# A nanobody against a peptidoglycan endopeptidase, residue by residue

The starting design was a nanobody (VHH) that sat across the N-terminal helix of its target and a neighboring loop and strand, touching them with all three CDR loops. The target was a peptidoglycan endopeptidase from Pseudomonadaceae.

Target sequence: MSQLSKYLSAPYRDGARGPLAFDCYGLVIAVRHEVFGLPLLPSLGGVGRARLRANTVAYHDLKTGMNECAPEPGAIAAAFKGDYLEHVGVIVHLDGQLKVLDTNPGGPRIRPVRDFESCYQRVVYYR

Starting nanobody: QVQLVESGGALVQPGGSLRLSCAASGFTSKYTVNRWYRQAPGKEREWVAGIVSIDGYTSYEDSVEGRFTISRDDARNTVYLQMNSLKPEDTAVYYCTKQNIDYSGDYYARYWGQGTQVTVSS

Co-folded model of the target and the binder:
Amino acid sequence: MSQLSKYLSAPYRDGARGPLAFDCYGLVIAVRHEVFGLPLLPSLGGVGRARLRANTVAYHDLKTGMNECAPEPGAIAAAFKGDYLEHVGVIVHLDGQLKVLDTNPGGPRIRPVRDFESCYQRVVYYR
Amino acid sequence: QVQLVESGGALVQPGGSLRLSCAASGFTSKYTVNRWYRQAPGKEREWVAGIVSIDGYTSYEDSVEGRFTISRDDARNTVYLQMNSLKPEDTAVYYCTKQNIDYSGDYYARYWGQGTQVTVSS
């Protein structure tokens, strides 16, 4: 739990890549790299605010090196509305359960996978 | 519902100290984060400090680290901000927030107080 607390303490800020604030993508790439030891994905600096279309294009470019999977620790949870990437989170373990750690303007959250999935039209996981 | 009341703001001289309080009433989930924000005139509201309920992890904005300390008293449902070595640039209205981060039914479970004025002036 203590490895996740710094991400939970950080406020949301659009375009932020840490360490003191994150947007949704910034949080995902930081947790994957720092907690799970995965390669750091490109920061996509100016993309977060142009959001659905630009995030979708950048995301599709990234996924050519990734594999769709079941929810598992370190996986990206990619949430779509139609063809648009609406939001992202990262799968973690907490209290013996798989949960999605994500952030939005309301702040970071860590919720059961089923609760996260209920908020979006379609969620796909990538490792 | 959760209500938050900040108190403790005052006029102090540079180098002085203050302790702000944020008293909460109402529901508290298993996992919460309390944060302090501040807003100076003509500036955007900025994050100052945060504390995570589970393990007491604390974090600070760079300009206040080493001078400010966030803490909690669970028995009194109150969060504090101890501010030492105050500088004129710390002048702002200070707001506390509380967020229930594991509560699946409420995306907007972040609550704000009305703010307390801190003025650091020679």
């Amino acid at each position: 739990m203590s490895q996740l607390s710094k991400y939970l303490s950080a406020p949301y800020r659009d375009g932020a890549r840490g360490p003191l604030a994150f947007d949704c993508y910034g949080l995902v790439i930081a947790v994957r790299h720092e907690v799970f030891g995965l390669p750091l994905l490109p920061s996509l600096g100016g993309v977060g605010r142009a959001r659905l279309r630009a995030n979708t294009v950048a995301y599709h470019d990234l996924k050519t090196g990734m594999n769709e999977c079941a929810p598992e620790p370190g996986a990206i949870a990619a949430a779509f509305k139609g063809d648009y990437l609406e939001h992202v989170g990262v799968i973690v373990h907490l209290d013996g359960q798989l949960k999605v750690l994500d952030t939005n303007p309301g702040g970071p959250r860590i919720r059961p996978v089923r609760d996260f999935e209920s908020c979006y039209q379609r969620v796909v996981y990538y490792r | 519902q959760v209500q938050l009341v900040e108190s403790g703001g005052a006029l102090v001289q540079p180098g002085g100290s203050l302790r702000l309080s944020c008293a909460a009433s109402g529901f508290t989930s298993k996992y919460t984060v309390n944060r302090w924000y501040r807003q100076a005139p003509g500036k955007e509201r900025e994050w100052v400090a945060g504390i995570v309920s589970i393990d007491g992890y604390t974090s600070y904005e760079d300009s206040v680290e080493g001078r400010f300390t966030i803490s909690r008293d669970d028995a009194r449902n109150t969060v504090y901000l101890q501010m030492n070595s105050l500088k004129p640039e710390d002048t702002a209205v200070y707001y506390c927030t509380k967020q229930n981060i594991d509560y699946s039914g409420d995306y907007y479970a972040r609550y704000w107080g009305q703010g307390t004025q801190v003025t650091v002036s020679s």

Residues are numbered sequentially along each chain, without an antibody numbering scheme. However plausible they look, the structures and binding effects described here were all computed, not measured.

The binder's CDR2 covered the helix. Its V52 lay against target S5, L8 and S9, its Y57 against S5, K6 and S9, and its I54 against M1, while D55 and S59 hydrogen-bonded to target S5 and S9, respectively. Framework residue W47 rested on target P11 and L20.

In CDR1, V33 touched target L8, and R35 hydrogen-bonded to the backbone of L8 and S9. Binder K30 formed a salt bridge with target D95, and binder Y31 contacted L94 and D95. In CDR3, Q99 and R110 hydrogen-bonded to the target backbone between P105 and P108, while I101 packed against target L8 and I110 and paired its backbone with that of I110.

## The helix face and the middle of CDR3

The first mutant, Y57→D in CDR2, was predicted to impair binding severely. The tyrosine ring had covered target S5, K6 and S9, and with aspartate the nanobody could not be placed reliably. An acid might seem a good partner for K6, but the short side chain probably could not replace the ring's broad surface.

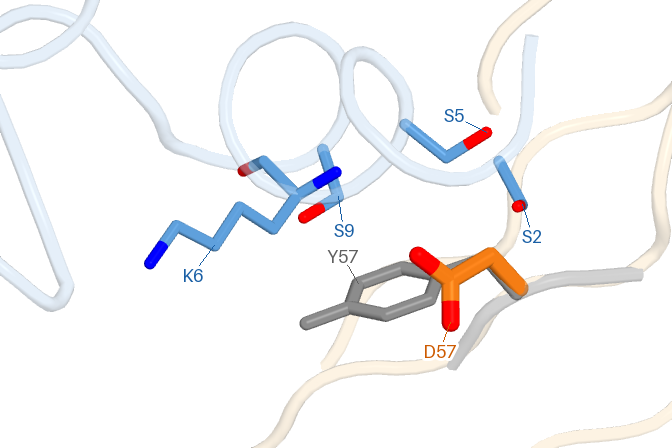
Binder Y57→D, laid onto the earlier pose near target S2, S5, K6 and S9, with the old side chain in gray, the new one in orange and target residues in blue. The close-ups each come from a single predicted structure, whose polar contacts are dashed; some don't hold up in repeat predictions, and the text doesn't count them.

In CDR3, D106→P was predicted to improve binding. Both aspartate and proline only grazed target R109, but binder Y108 gained a contact with target G106. Proline restricts the backbone, so it may have helped by holding the loop in a suitable shape. This mutant replaced the starting design as the reference, the best design so far, on which each new mutant was built and against which it was judged.

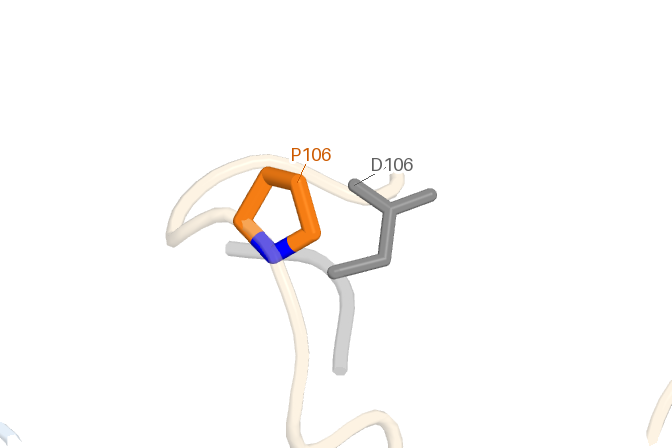
Binder D106→P, with no target residue near enough to draw.

Next door, G105→E was predicted to impair binding. Glycine had brushed target R109, whereas glutamate found no lasting partner. Binder S104 also lost its hydrogen bond and packing with target D115, and binder Y107 lost a backbone hydrogen bond to R109. Glycine allows backbone angles that other residues resist, and the loop may have depended on that freedom.

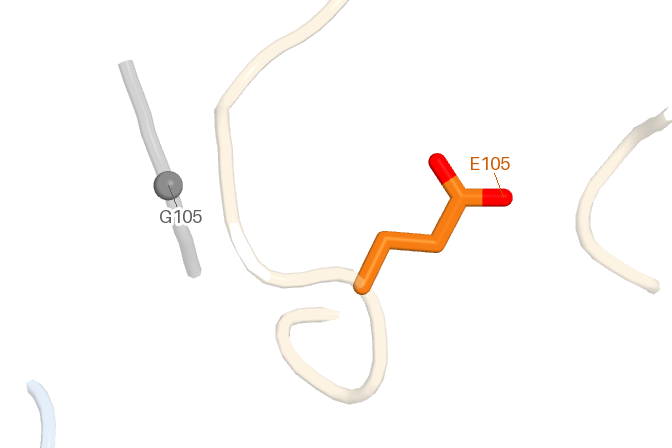
Binder G105→E, with the old binder laid onto the new pose and no target residue within drawing range.

Back at the helix, Y57→E was predicted to impair binding greatly. The packing on target S5, K6 and S9 gave way to a complex with no dependable pose. Glutamate reaches one carbon farther than aspartate, so short reach alone seemed unlikely to explain the earlier result.

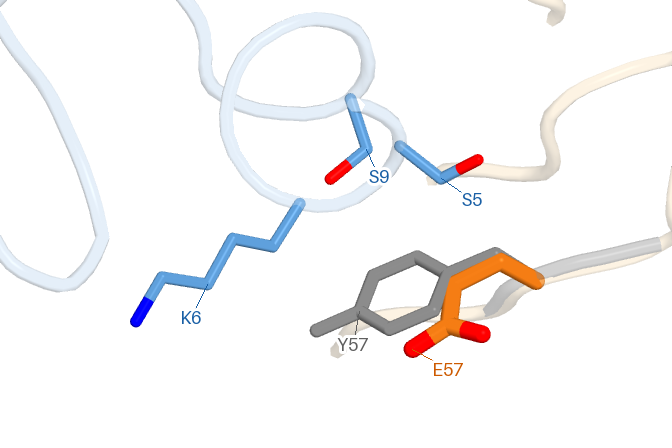
Binder Y57→E, laid onto the earlier pose beside target S5, K6 and S9.

At the same position, Y57→H was predicted to impair binding, though less than either acid. Histidine still lay against target S5 and K6 but no longer against S9. Together, these mutants suggested that the helix favored a flat ring large enough to span that surface, and Y57 stayed.

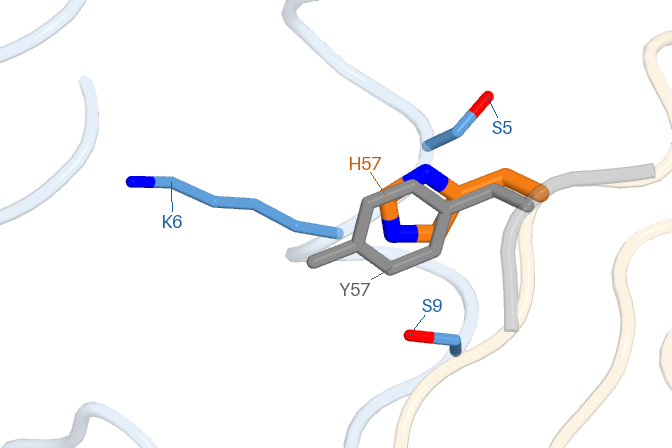
Binder Y57→H beside target S5, K6 and S9.

## Around target L8 and the adjacent strand

The CDR3 mutation I101→M was predicted to impair binding by a wide margin. Methionine kept the contact with target L8 and the backbone hydrogen bond with target I110, but stopped packing against I110. Binder V33 lost target L8, binder V52 lost target S5, and binder Y107 lost its bond to target R109. Regained contacts from binder K30 to target D95 and from binder Y31 to target L94 did not compensate. A flexible, unbranched chain may have braced this hydrophobic patch less well than isoleucine.

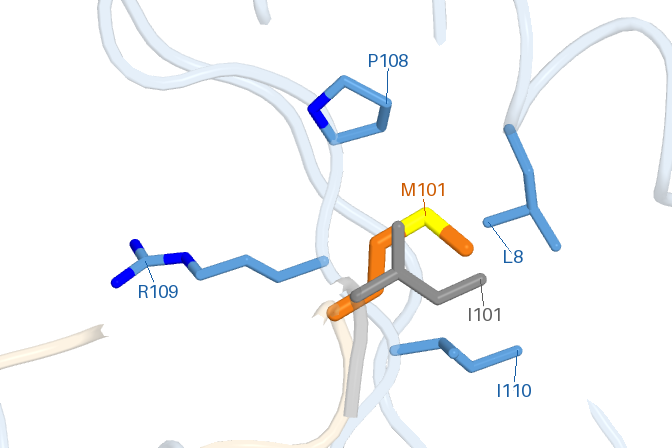
Binder I101→M among target L8, P108, R109 and I110.

Shortening a nearby side chain with Q99→S was predicted to impair binding sharply. Glutamine had lain against target G107 and hydrogen-bonded to the backbone of G106 and P108, while serine hardly reached G106. A glycine-rich loop exposes its backbone to polar partners, but serine was apparently too short to take advantage.

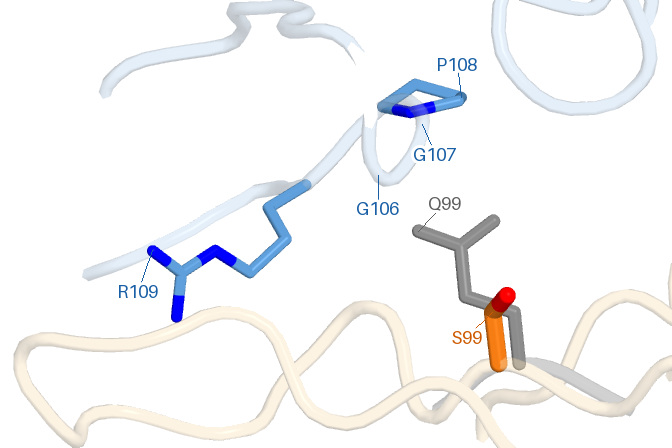
Binder Q99→S next to target G106, G107, P108 and R109.

In CDR1, V33→W was predicted to impair binding heavily. Valine had fitted against target L8, and the tryptophan mutant gave no trustworthy arrangement of the two proteins. The likeliest reading was that the bulky indole had too little room.

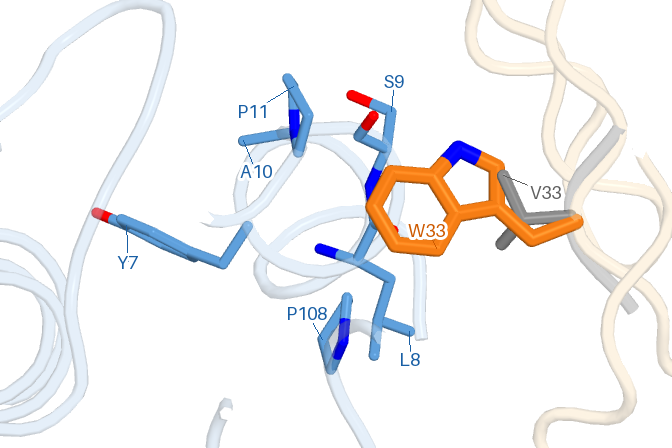
Binder V33→W, laid onto the earlier pose near target Y7, L8, S9, A10, P11 and P108.

## CDR3 beside target R109 and R111

Replacing the reference's proline, P106→E, was predicted to impair binding strongly. The glancing contact with target R109 disappeared, as did the packing of binder S104 on target D115 and the backbone hydrogen bond from binder Y107 to R109. Proline had now outperformed both acids here, which pointed to loop shape mattering more than attraction to the arginine.

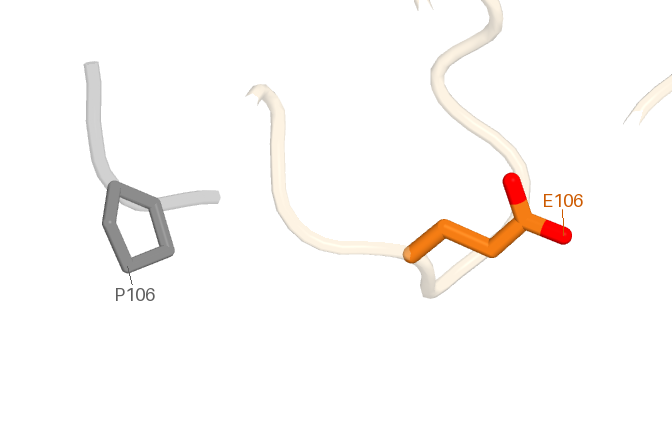
Binder P106→E, with the old binder laid onto the new pose and no target residue close enough to show.

Y103→F, which removed only a hydroxyl, was predicted to impair binding. Tyrosine had made a backbone hydrogen bond to target R109, whereas phenylalanine leaned on target R111. Binder Q99 gained a bond to the backbone of target G107, but binder S104 let go of target D115 and binder Y108 left target G106. A small chemical change seemed to have rearranged contacts along much of the loop.

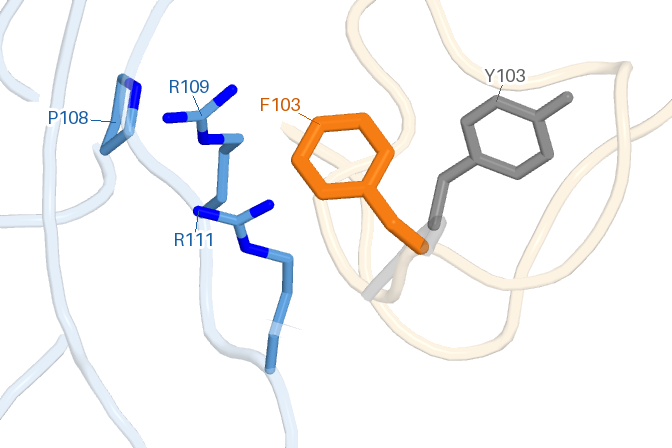
Binder Y103→F near target P108, R109 and R111.

With G105→L, the prediction was for greatly impaired binding. Glycine had only skimmed target R109, yet the leucine mutant could not be positioned with any certainty. A charged and a hydrophobic replacement had now both fared poorly, consistent with a turn that needed glycine's flexibility or small size.

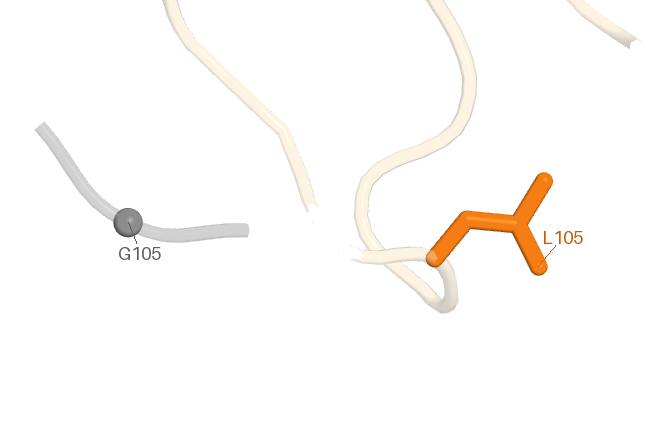
Binder G105→L, laid onto the earlier pose, with no target residue near enough to draw.

Y107→E was predicted to improve binding. Tyrosine's backbone hydrogen bond to target R109 gave way to a faint contact with the same residue, so the direct contacts did not explain the gain. One possibility was longer-range attraction between glutamate and target R109 and R111. The mutant became the reference, carrying both P106 and E107.

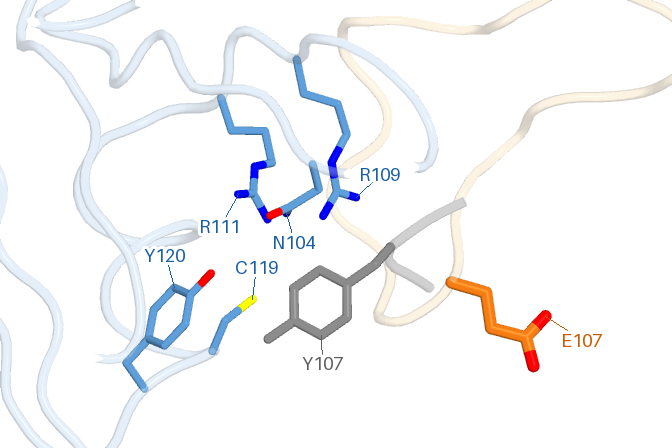
Binder Y107→E with target N104, R109, R111, C119 and Y120.

## The hydrophobic patch and the charged rim

Placing a large ring in CDR3 with I101→W was predicted to improve binding. In the reference, the isoleucine side chain packed only on target L8. Tryptophan reached target M1, L8, L94 and I110 and preserved the backbone hydrogen bond with I110, although binder Y31 lost its contact with M1 and its hydrogen bond to target D95. The broad, rigid indole probably filled the patch in a way that neither isoleucine nor methionine could. W101 joined P106 and E107 in the reference.

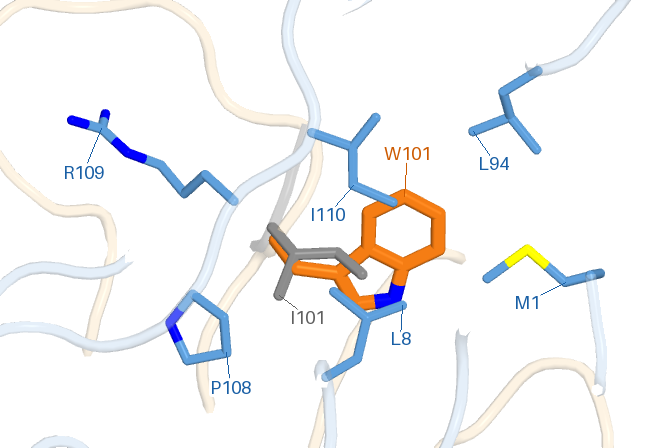
Binder I101→W among target M1, L8, L94, P108, R109 and I110.

Y108→R was predicted to leave binding essentially unchanged. Tyrosine had rested on target N104 and G106, while arginine formed a salt bridge with target D115 but came close to the positive R111. Binder S104 lost its hold on D115. Binder Y103 traded its hydrogen bond to target R109 for packing on R109 and R111 and a backbone bond with target I110. Gains and losses appeared to cancel, and the reference kept Y108.

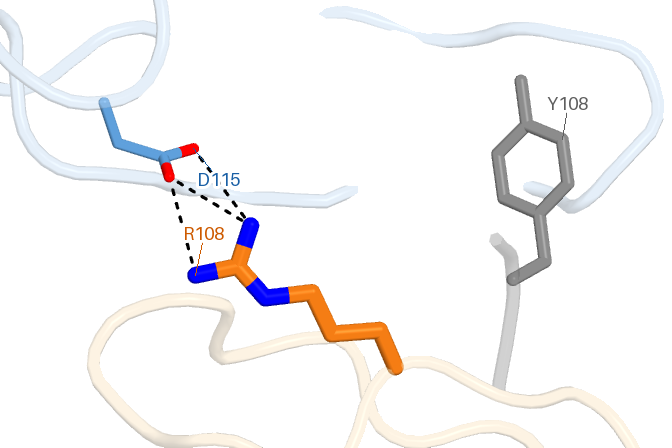
Binder Y108→R near target D115, with the old binder laid onto the new pose.

The mutation S104→D was predicted to impair binding. Serine had touched and hydrogen-bonded to target D115, whereas aspartate held no stable contact, plausibly because the two acids repelled each other. Binder Y103 also lost its bond to target R109, binder Y108 its packing on target N104, and binder R110 its packing on target G106.

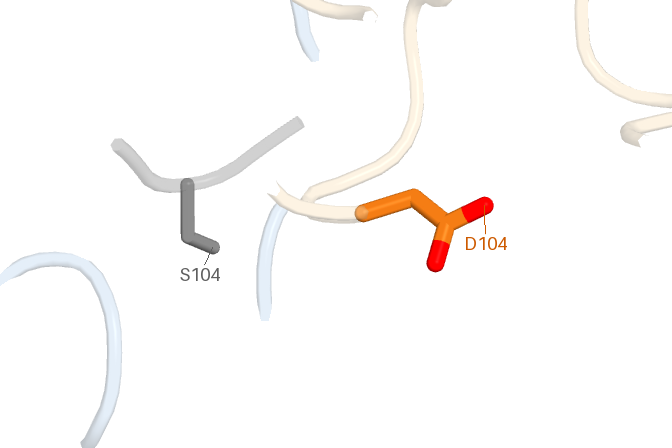
Binder S104→D, with the old binder laid onto the new pose and no target residue within drawing range.

Swapping an acid for its amide, E107→Q, was predicted to impair binding. Both residues made only a marginal contact with target R109, though binder S104 stopped packing on target D115. Because the two side chains are nearly the same size, the result supported the idea that negative charge was useful at position 107.

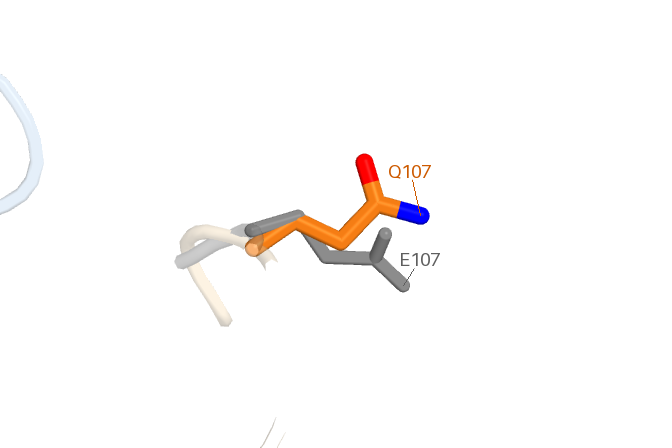
Binder E107→Q, with no target residue close enough to show.

## CDR2 at the target's N-terminus

V52→Q was predicted to impair binding drastically. Valine had nestled against target S5, L8 and S9, and with glutamine no reliable pose emerged. A longer, polar side chain was probably hard to accommodate in a close fit against the helix.

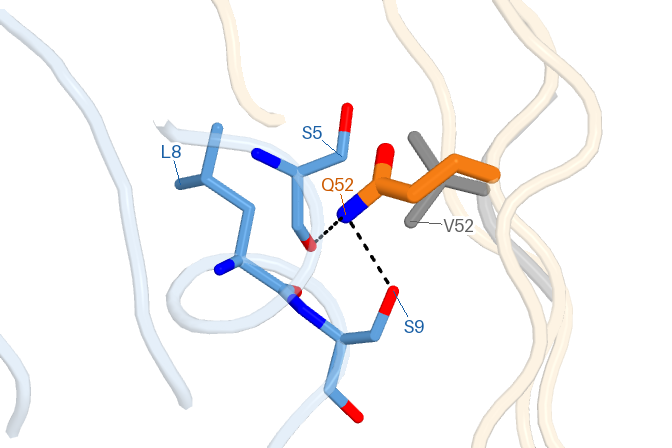
Binder V52→Q beside target S5, L8 and S9.

Two residues along, I54→Q was predicted to impair binding severely. Isoleucine had packed against target M1, but glutamine made no persistent contact. The nanobody shifted on the target, and binder Y108 lost its contact with target N104. The hydrophobic contact with M1 may have helped set the binder's overall orientation.

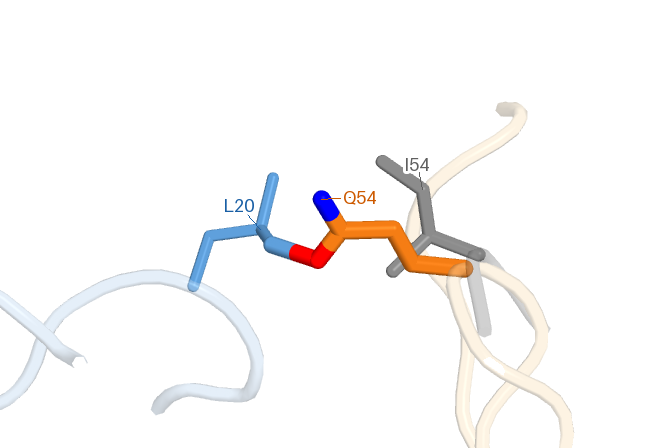
Binder I54→Q with target L20, the old binder laid onto the new pose.

## The whole interface

The best design carried I101→W, D106→P and Y107→E. Together they were predicted to improve binding greatly over the starting design, and the interface was modelled with confidence.

Final nanobody: QVQLVESGGALVQPGGSLRLSCAASGFTSKYTVNRWYRQAPGKEREWVAGIVSIDGYTSYEDSVEGRFTISRDDARNTVYLQMNSLKPEDTAVYYCTKQNWDYSGPEYARYWGQGTQVTVSS

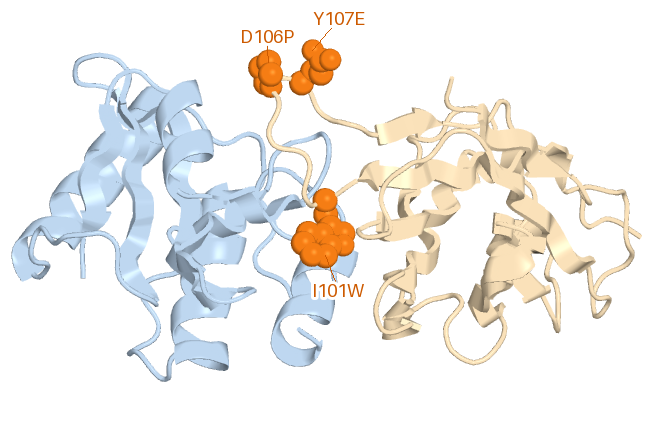
The final complex, with the target in pale blue, the binder in pale orange and the side chains that differ from the start as orange spheres.

The predictions favored a large aromatic residue at binder position 101, spanning target M1, L8, L94 and I110 while pairing its backbone with the strand. Around the helix, they favored compact hydrophobic side chains at binder V33 and V52, a nonpolar I54 against target M1, and the full ring of Y57. Binder R35, W47, D55, S59 and R110 also made contacts in the final model, but were never varied.

Along the target's loop and strand, the favored binder had the long polar reach of Q99, a tyrosine at 103, and a small hydrogen-bond donor, S104, facing target D115. Binder G105 and P106 seemed to serve the shape of CDR3, with G105 also making a backbone hydrogen bond to target R109 in the final model. An acid was preferred at binder position 107, near the target's arginines, while 108 accepted tyrosine or arginine.

The changes to avoid in the binder, by these predictions, were acids at 57, 104 or 106, a smaller ring at 57, glutamine at 52 or 54, tryptophan at 33, serine at 99, methionine at 101, phenylalanine at 103, and giving up the glycine at 105.